# Minibinder substitutions against an actinomycete 4'-phosphopantetheinyl transferase

The target is a 4'-phosphopantetheinyl transferase superfamily protein from Actinomycetes.

Target sequence: MSAIVPVNTAPADHAGPARCEIWWARPSDQHAGLLSLLEDVELQRRSGYRRPEDRARFTVGAALMRLAAARTLSCSPGELRFNRDCPDCHLPHGRPRLRQHDLEVAVSHSADLVMIGLSTSTPMGVDVERVDPARSHKLARRVLSARELDGFRTLTHDEQTQVFFQAWTRKEAVLKSTGDGLRMPMNAVEFDDRGQVLAYPGRPELTGNAHVIDLKPREEGYRAALAVLTPPPAEVTHYDARGLLRSW

Starting binder sequence: MIVFDFDDREDLLDLLEFLLERFRKSHSDSNKDYEIKSRTGPFDLKINPESGTFSFSKDGQRVRTFYSPDDIEDQVKDFFSIDVSDDLE

Computed backbone of the complex, before any changes:
Amino acid sequence: MSAIVPVNTAPADHAGPARCEIWWARPSDQHAGLLSLLEDVELQRRSGYRRPEDRARFTVGAALMRLAAARTLSCSPGELRFNRDCPDCHLPHGRPRLRQHDLEVAVSHSADLVMIGLSTSTPMGVDVERVDPARSHKLARRVLSARELDGFRTLTHDEQTQVFFQAWTRKEAVLKSTGDGLRMPMNAVEFDDRGQVLAYPGRPELTGNAHVIDLKPREEGYRAALAVLTPPPAEVTHYDARGLLRSW
Amino acid sequence: MIVFDFDDREDLLDLLEFLLERFRKSHSDSNKDYEIKSRTGPFDLKINPESGTFSFSKDGQRVRTFYSPDDIEDQVKDFFSIDVSDDLE
């Protein structure tokens, strides 16, 4: 038994800190039985990946999302249905949202890691990235604000790489939590030293009311972050998904 | 609607690579194009992250398609030498 099971059936918005679960898995956790968890739309998307490692990563993410959500909701995974409508064009390529339950879900994966975030108390987002020094130099001005770039340029290359991926994962996570996605420029989002949102154009209500938490995957060479749309602190419980995925 | 800007050919290449990296992380459930509007010009961009294609149009009537990251530089160079050089800032 690897899970801590808080009581999630009551509204918690005013009762205490936000509560989030983080589930960690690997593409190597894939097995054929997990395919039975995927809806037809997910099976179709899975079939579009040409490389086996991309298929495995997608499959584990989709399967884990269902298993972890079903566990939290005390229901069968087959009972869950996700709405994937895009808010821009209304086609089914948007982020997954549960139709019948008040549970926030978020998925992220990179290289050999898969991460699922769950919360009953707040909108949230997650992001995980394998660290790649080449990307930090190439993409810095699209990710970092002008102020952040000024500081960035004074750093060593190793420091630049770490600062870049910290900023990337934090900003991706908060953009996922708001649902703004690509509509919000990453370089327009800023955090204070404690991870609280300092600037987010068009959403002044987030200042002081949303924050990011750096997460530490066990695997070296990754950065990860959780964003929640509440003031700090947030309670974060981490799970290893291998047992849950294997038991299916 | 997603809005983008670029200053020159090199900035456009960086923008396309940035968008591809963002799209690769997307958890979309279908093969689809994202339509992206230029803030300052008559250009639209469609991106399909699963196929790795970029479709570039001017005033909604002209489409140039890039099929992979390896193709991007050559096809952007060709596109800018013929179709957009008069509009590039």

Every structure and binding effect described here is a computed prediction, not a measurement.

## 1. Pro42 to Thr and Tyr67 to Asn

Binder Pro42 and Tyr67 both sit in loops, and neither has a steady contact with the target. The predicted effect of replacing them is positive, and this mutant becomes the reference.

Thr42 stays clear of the target, while Asn67 only grazes target Gly48. Elsewhere, binder His27 settles against target Phe58 and Gly61, and binder Glu21 stops packing against target Arg135. The benefit may come indirectly, through a shift in how the binder sits, and cannot be assigned to either substitution.

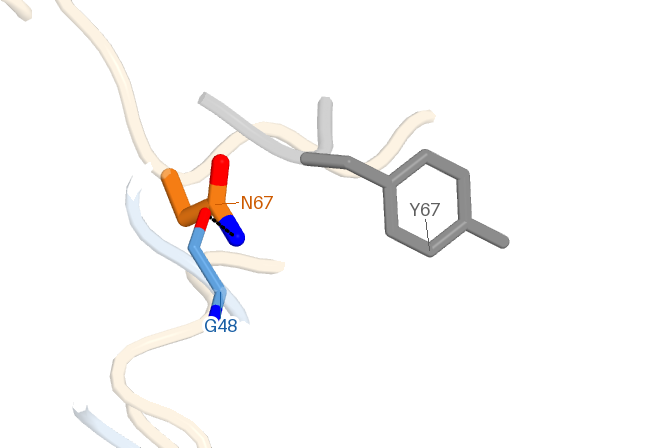
Binder Tyr67 to Asn near target Gly48, with the old binder laid onto the new pose, the old side chain gray, the new one orange and target residues blue. These views use one predicted model apiece and draw its polar contacts as dashes; some don't hold up in repeat predictions, and the text doesn't count them.

## 2. Arg24 to Val and Lys25 to Arg

Both positions lie in the binder's first helix. Arg24 rests against target Tyr49 and forms a salt bridge with target Asp54. Lys25 pairs with target Asp127 and Glu129 and hydrogen bonds to the backbone of target Val128. The mutant comes out behind in the prediction.

Val24 only brushes target Tyr49, Arg25 only brushes target His109, and the salt bridges are gone. Valine cannot pair with an acid, and arginine's broad head may fit poorly where lysine's compact amine sits. Either loss could account for the result.

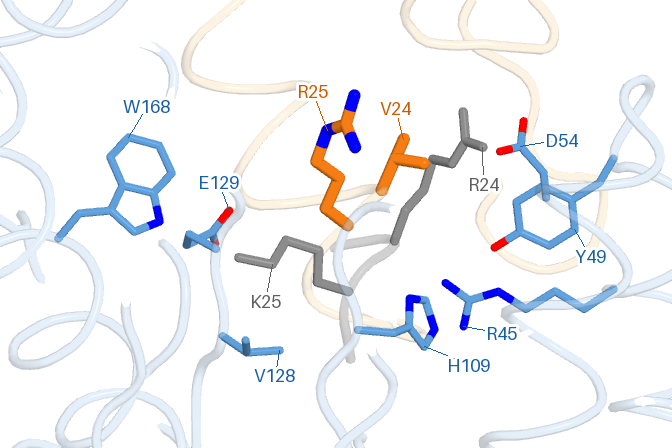
Binder Arg24 to Val and Lys25 to Arg, with target residues including Tyr49, Asp54, His109, Val128 and Glu129.

## 3. Glu17 to Asp and Phe66 to Glu

Binder Glu17, in the first helix, forms a salt bridge with target Lys138. Binder Phe66, in the fifth strand, has no lasting contact with the target. With both replaced, the modelled interface deteriorates.

Asp17 keeps the bridge and Glu66 remains off the interface, though binder His27 loses touch with target Gly61. These contacts explain little. Aspartate favors a helix less than glutamate does, and losing an aromatic ring could weaken the binder's sheet, so the cost may lie in the fold.

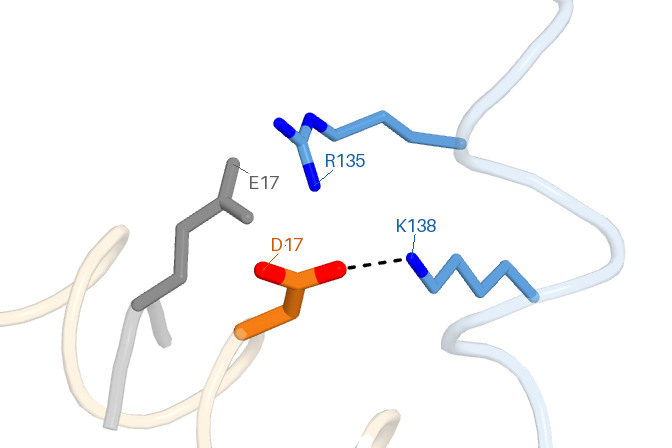
Binder Glu17 to Asp, with target Arg135 and Lys138.

## 4. Asp5 to Glu and Asp11 to Asn

Binder Asp5, in a loop, hydrogen bonds through its backbone to target Arg142. Binder Asp11, in the first helix, forms salt bridges with target Arg141 and Arg142. Here the predicted effect is negative.

Glu5 preserves the backbone bond, but Asn11 offers only a hydrogen bond to target Arg142. Removing a negative charge beside neighboring arginines is the likelier cause, although the substitutions are not tested separately.

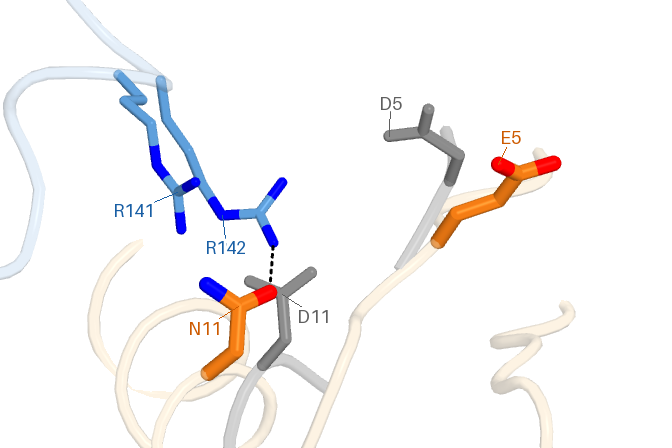
Binder Asp5 to Glu and Asp11 to Asn, with target Arg141 and Arg142.

## 5. Leu19 to Lys

Binder Leu19 belongs to the first helix and makes only glancing contact with target Leu182. The lysine mutant falls far behind in the prediction.

It yields no reliable bound arrangement, so its contacts cannot be read. Leucine may support the helix by packing within the binder, a role that a charged side chain would fill badly. Light contact with the target does not mean a position is free to change.

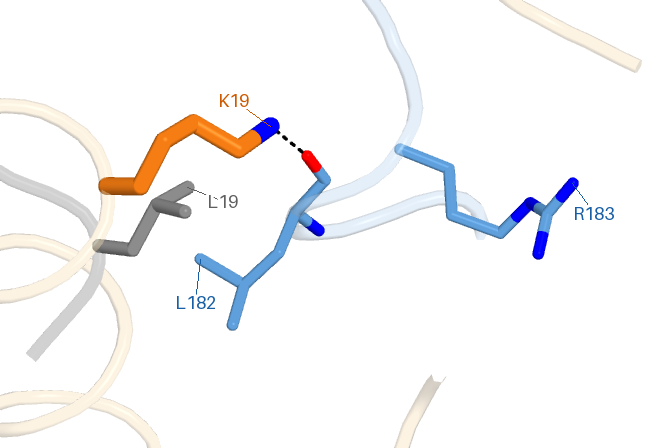
Binder Leu19 to Lys, with target Leu182 and Arg183.

## 6. Phe6 to Leu and Leu15 to Ser

Binder Phe6, in a loop, lightly touches target Arg141 and Arg142, while binder Leu15, in the first helix, lies against that same Arg142. The predicted effect is strongly negative.

The mutant cannot be placed on the target with confidence. Both substitutions reduce nonpolar bulk, which may remove a surface for the hydrocarbon stem of target Arg142 or loosen the binder itself. Their shares of the loss are unknown.

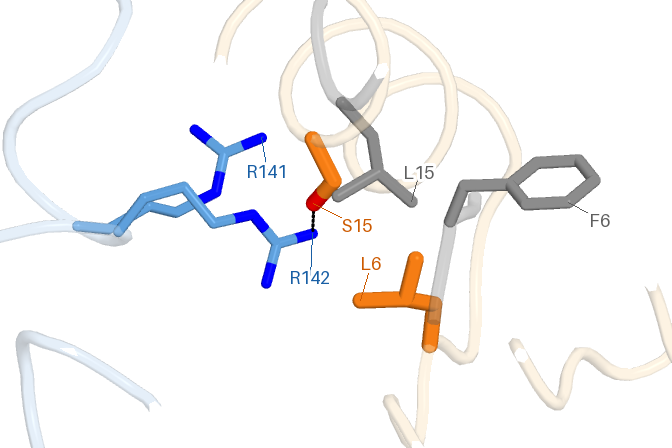
Binder Phe6 to Leu and Leu15 to Ser, with target Arg141 and Arg142.

## 7. Arg22 to Leu and Gly52 to Glu

From the first helix, binder Arg22 forms a salt bridge with target Glu172, packs against target Leu182 and Met186, and hydrogen bonds to the backbone of target Gly181. Binder Gly52, in the fourth strand, has no steady partner on the target. The modelled interface deteriorates sharply.

No dependable pose emerges. Arginine suits this mixed site because it has both a nonpolar stem and a charged, hydrogen-bonding tip, and leucine supplies only the nonpolar part. Adding a side chain at binder position 52 may contribute too.

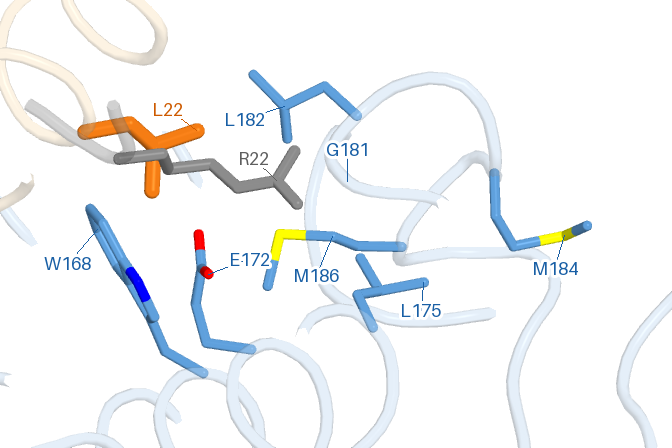
Binder Arg22 to Leu, with target residues including Glu172, Gly181, Leu182 and Met186.

## 8. Asp29 to Ser

Binder Asp29, in the loop after the first helix, leans against target Arg84. Serine comes out ahead in the prediction and is carried into the reference.

Ser29 keeps that contact, while binder Lys25 gains packing against target His109 and binder Ser30 against target His93. A smaller, neutral side chain may let the loop nestle closer. Aspartate makes no salt bridge here in the preceding reference, so its charge may have been worth little.

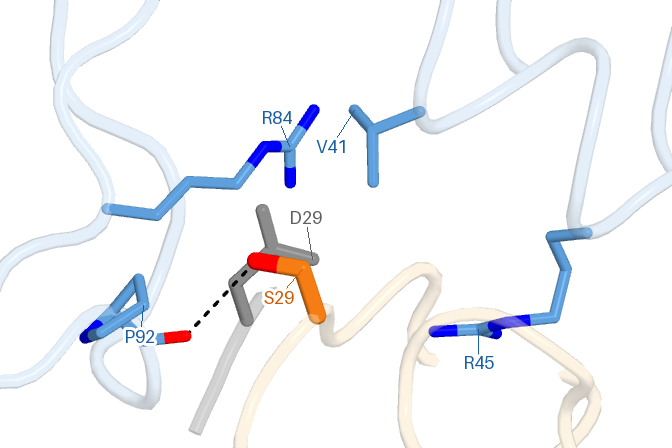
Binder Asp29 to Ser, with target residues including Arg45 and Arg84.

## 9. Asp14 to Glu

Binder Asp14, in the first helix, both packs against target Lys138 and forms a salt bridge with it. Lengthening the side chain has a negative predicted effect.

Glu14 touches target Lys138 and Leu139, but the bridge is lost. Binder Lys25 also loses its bridge to target Asp127, and binder Ser30 leaves target His93. The extra methylene probably moves the carboxylate out of position, so keeping the charge is not enough.

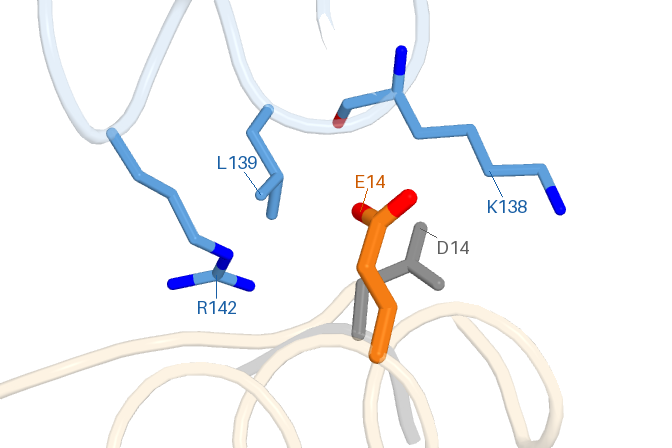
Binder Asp14 to Glu, with target Lys138, Leu139 and Arg142.

## 10. Ser28 to Glu and Ser68 to Asp

These binder serines occupy separate loops. Ser28 hydrogen bonds through its backbone to target Arg45, and Ser68 just reaches target Arg50. The modelled interface improves, and both substitutions join the reference.

Glu28 packs against and hydrogen bonds to target His93, and Asp68 forms a salt bridge with target Arg50. Binder Asn31 gains packing and a hydrogen bond at target Arg84. Some contacts lapse, including those of binder Tyr34 with target Leu182 and binder Glu50 with target Arg45. Acids plausibly suit these arginine-rich target loops, but the credit belongs to the pair.

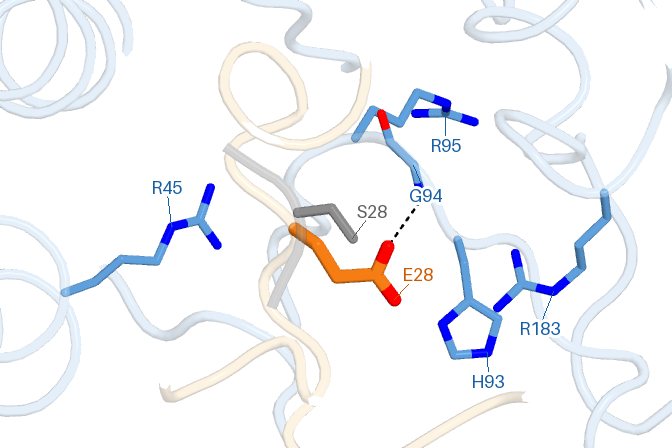
Binder Ser28 to Glu, with target residues including Arg45, His93 and Arg95.

## 11. Asp14 to Asn and Asp71 to Glu

Binder Asp14 pairs with target Lys138, and binder Asp71, in the second helix, pairs with target Arg50. This mutant comes out far behind in the prediction.

Asn14 still touches the lysine but cannot form a salt bridge, and Glu71 has no steady target contact. Binder Asn31 also loses its hydrogen bonds to target Arg84. Both replacements tried at binder position 14 break its bridge, suggesting that length and charge each matter, though the change at position 71 may share the cost here.

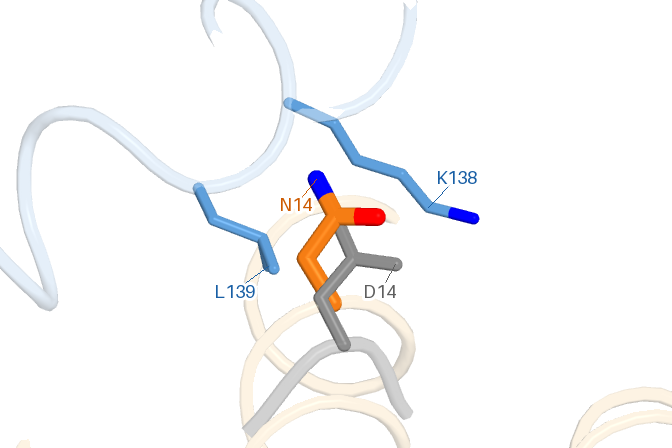
Binder Asp14 to Asn, with target Lys138 and Leu139.

## 12. Phe6 to His

In the reference, binder loop residue Phe6 only skims target Arg142. Histidine has a large negative predicted effect.

His6 skims the same arginine, so direct contact does not explain the loss. Farther away, binder Arg24 stops packing against target Tyr49, and binder Glu28 against target His93. A large nonpolar ring may be needed to organize the binder. That would also fit mutant 6, where leucine takes this position alongside another substitution.

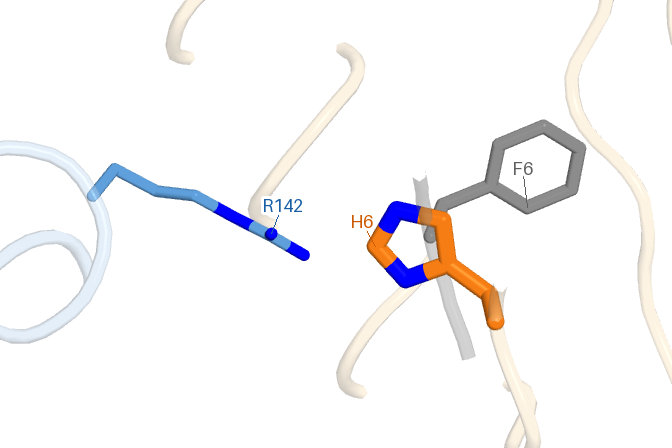
Binder Phe6 to His, with target Arg142.

## 13. Gly52 to Asn

Binder Gly52, in the fourth strand, now makes faint contact with target Arg45. With asparagine there, the modelled interface deteriorates.

Asn52 packs against target Gly48 and hydrogen bonds to its backbone. However, binder Phe18 loses target Val143, binder Glu28 stops packing against target His93, and binder Arg24 approaches the like-charged target Arg51. A side chain here may nudge the binder out of place, which would also be consistent with the glutamate in mutant 7.

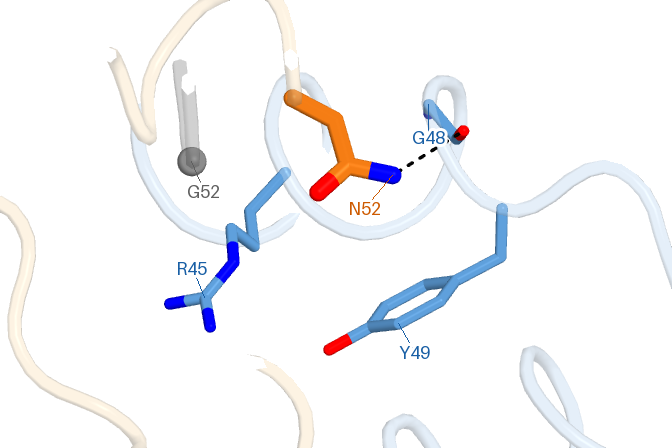
Binder Gly52 to Asn, with target Arg45, Gly48 and Tyr49.

## 14. Phe4 to Tyr and Glu73 to Lys

Neither binder Phe4, in the first strand, nor binder Glu73, in the second helix, consistently touches the target. The mutant ends up behind the reference in the prediction.

Tyr4 reaches target Pro185, while Lys73 stays away from the interface. Binder Glu28 loses its packing against target His93, and binder Asn31 its hydrogen bonds to target Arg84. The added contact may not offset these losses, and a charge reversal could be unfavorable near so basic a surface. The cause remains unresolved.

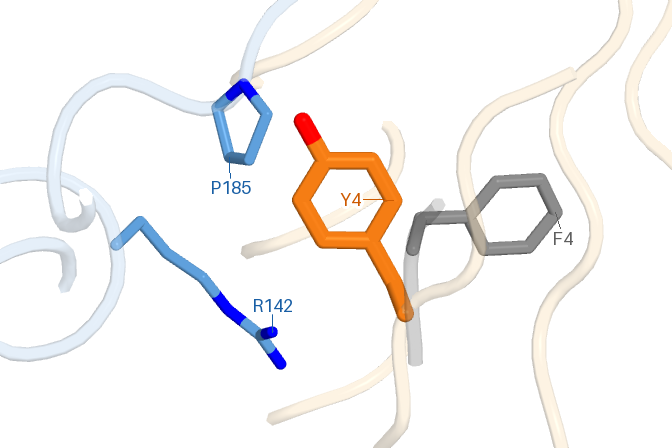
Binder Phe4 to Tyr, with target Arg142 and Pro185.

## 15. Glu21 to Ser and His27 to Asp

Binder Glu21, in the first helix, forms a salt bridge with target Arg135 but lies near the like-charged target Glu129. Binder His27, in the following loop, nestles among target Phe58, Gly61, Ala62, Pro96 and Val107 and hydrogen bonds to target His109. The predicted effect is heavily negative.

Ser21 makes a hydrogen bond to target Arg135 in place of the bridge. Asp27 retains only target Pro96, and binder Asn31 lets go of target Arg84. Vacating the largely nonpolar pocket looks costly, but this mutant cannot separate that from the change at position 21.

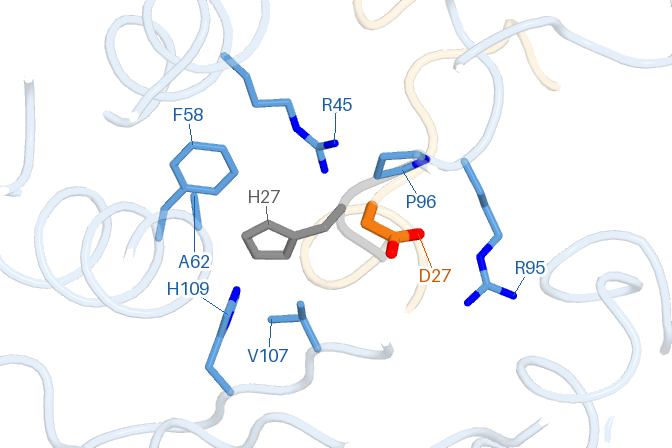
Binder His27 to Asp, with target residues including Phe58, Ala62, Pro96, Val107 and His109.

## 16. His27 to Asp

Here binder Glu21 is retained, and only His27, with its pocket contacts and hydrogen bond to target His109, is replaced. The modelled interface deteriorates severely.

Asp27 lies against target Arg95 and Pro96 and loses the rest of the pocket. Binder Asp14 also loses its bridge to target Lys138. This substitution alone is therefore enough for a large predicted loss, probably because a small, charged carboxylate is poorly suited to a nonpolar recess that accommodates histidine's ring.

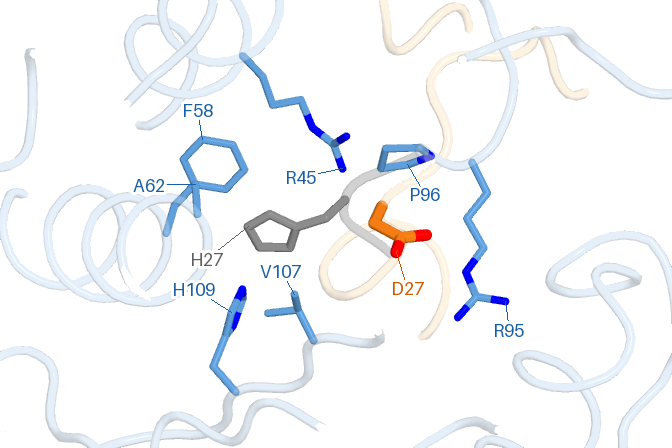
Binder His27 to Asp as a single substitution, with target residues including Phe58, Arg95, Pro96 and His109.

## The final design and what the target favors

The best design is mutant 10, which comes out far ahead of the start in the prediction and has a confidently modelled interface. It carries Ser28 to Glu, Asp29 to Ser, Pro42 to Thr, Tyr67 to Asn and Ser68 to Asp.

Final binder sequence: MIVFDFDDREDLLDLLEFLLERFRKSHESSNKDYEIKSRTGTFDLKINPESGTFSFSKDGQRVRTFNDPDDIEDQVKDFFSIDVSDDLE

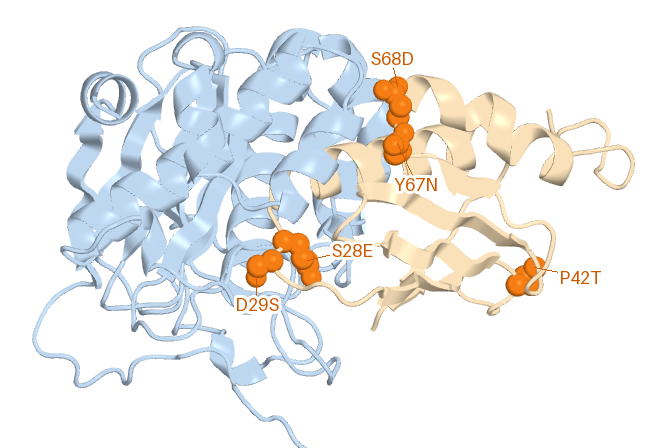
The whole final complex, with the target pale blue, the binder pale orange and side chains that differ from the start shown as orange spheres.

The predictions favor a first helix that matches the target's alternating charges. Binder Asp11, Asp14, Glu17 and Glu21 face the basic patch of target Arg135, Lys138, Arg141 and Arg142. Binder Arg22, Arg24 and Lys25 meet target Glu172, Asp54 and Glu129, respectively. Nonpolar packing comes from binder Leu15 against target Arg142 and from binder Phe18, never substituted here, against target Leu139, Val143, Trp168 and Met186.

In the following binder loop, the models favor histidine at 27 for the pocket by target Phe58, a small neutral residue at 29 and, less certainly, glutamate at 28 beside target His93. Binder Asp68, Asp70 and Asp71 complement target Arg50 and Arg51.

The predictions argue against aspartate at binder position 27, lengthening or neutralizing the acids that form salt bridges, and adding a side chain at binder Gly52. They also favor keeping binder Phe6 and Leu19, which hardly touch the target but may hold the contacting residues in place.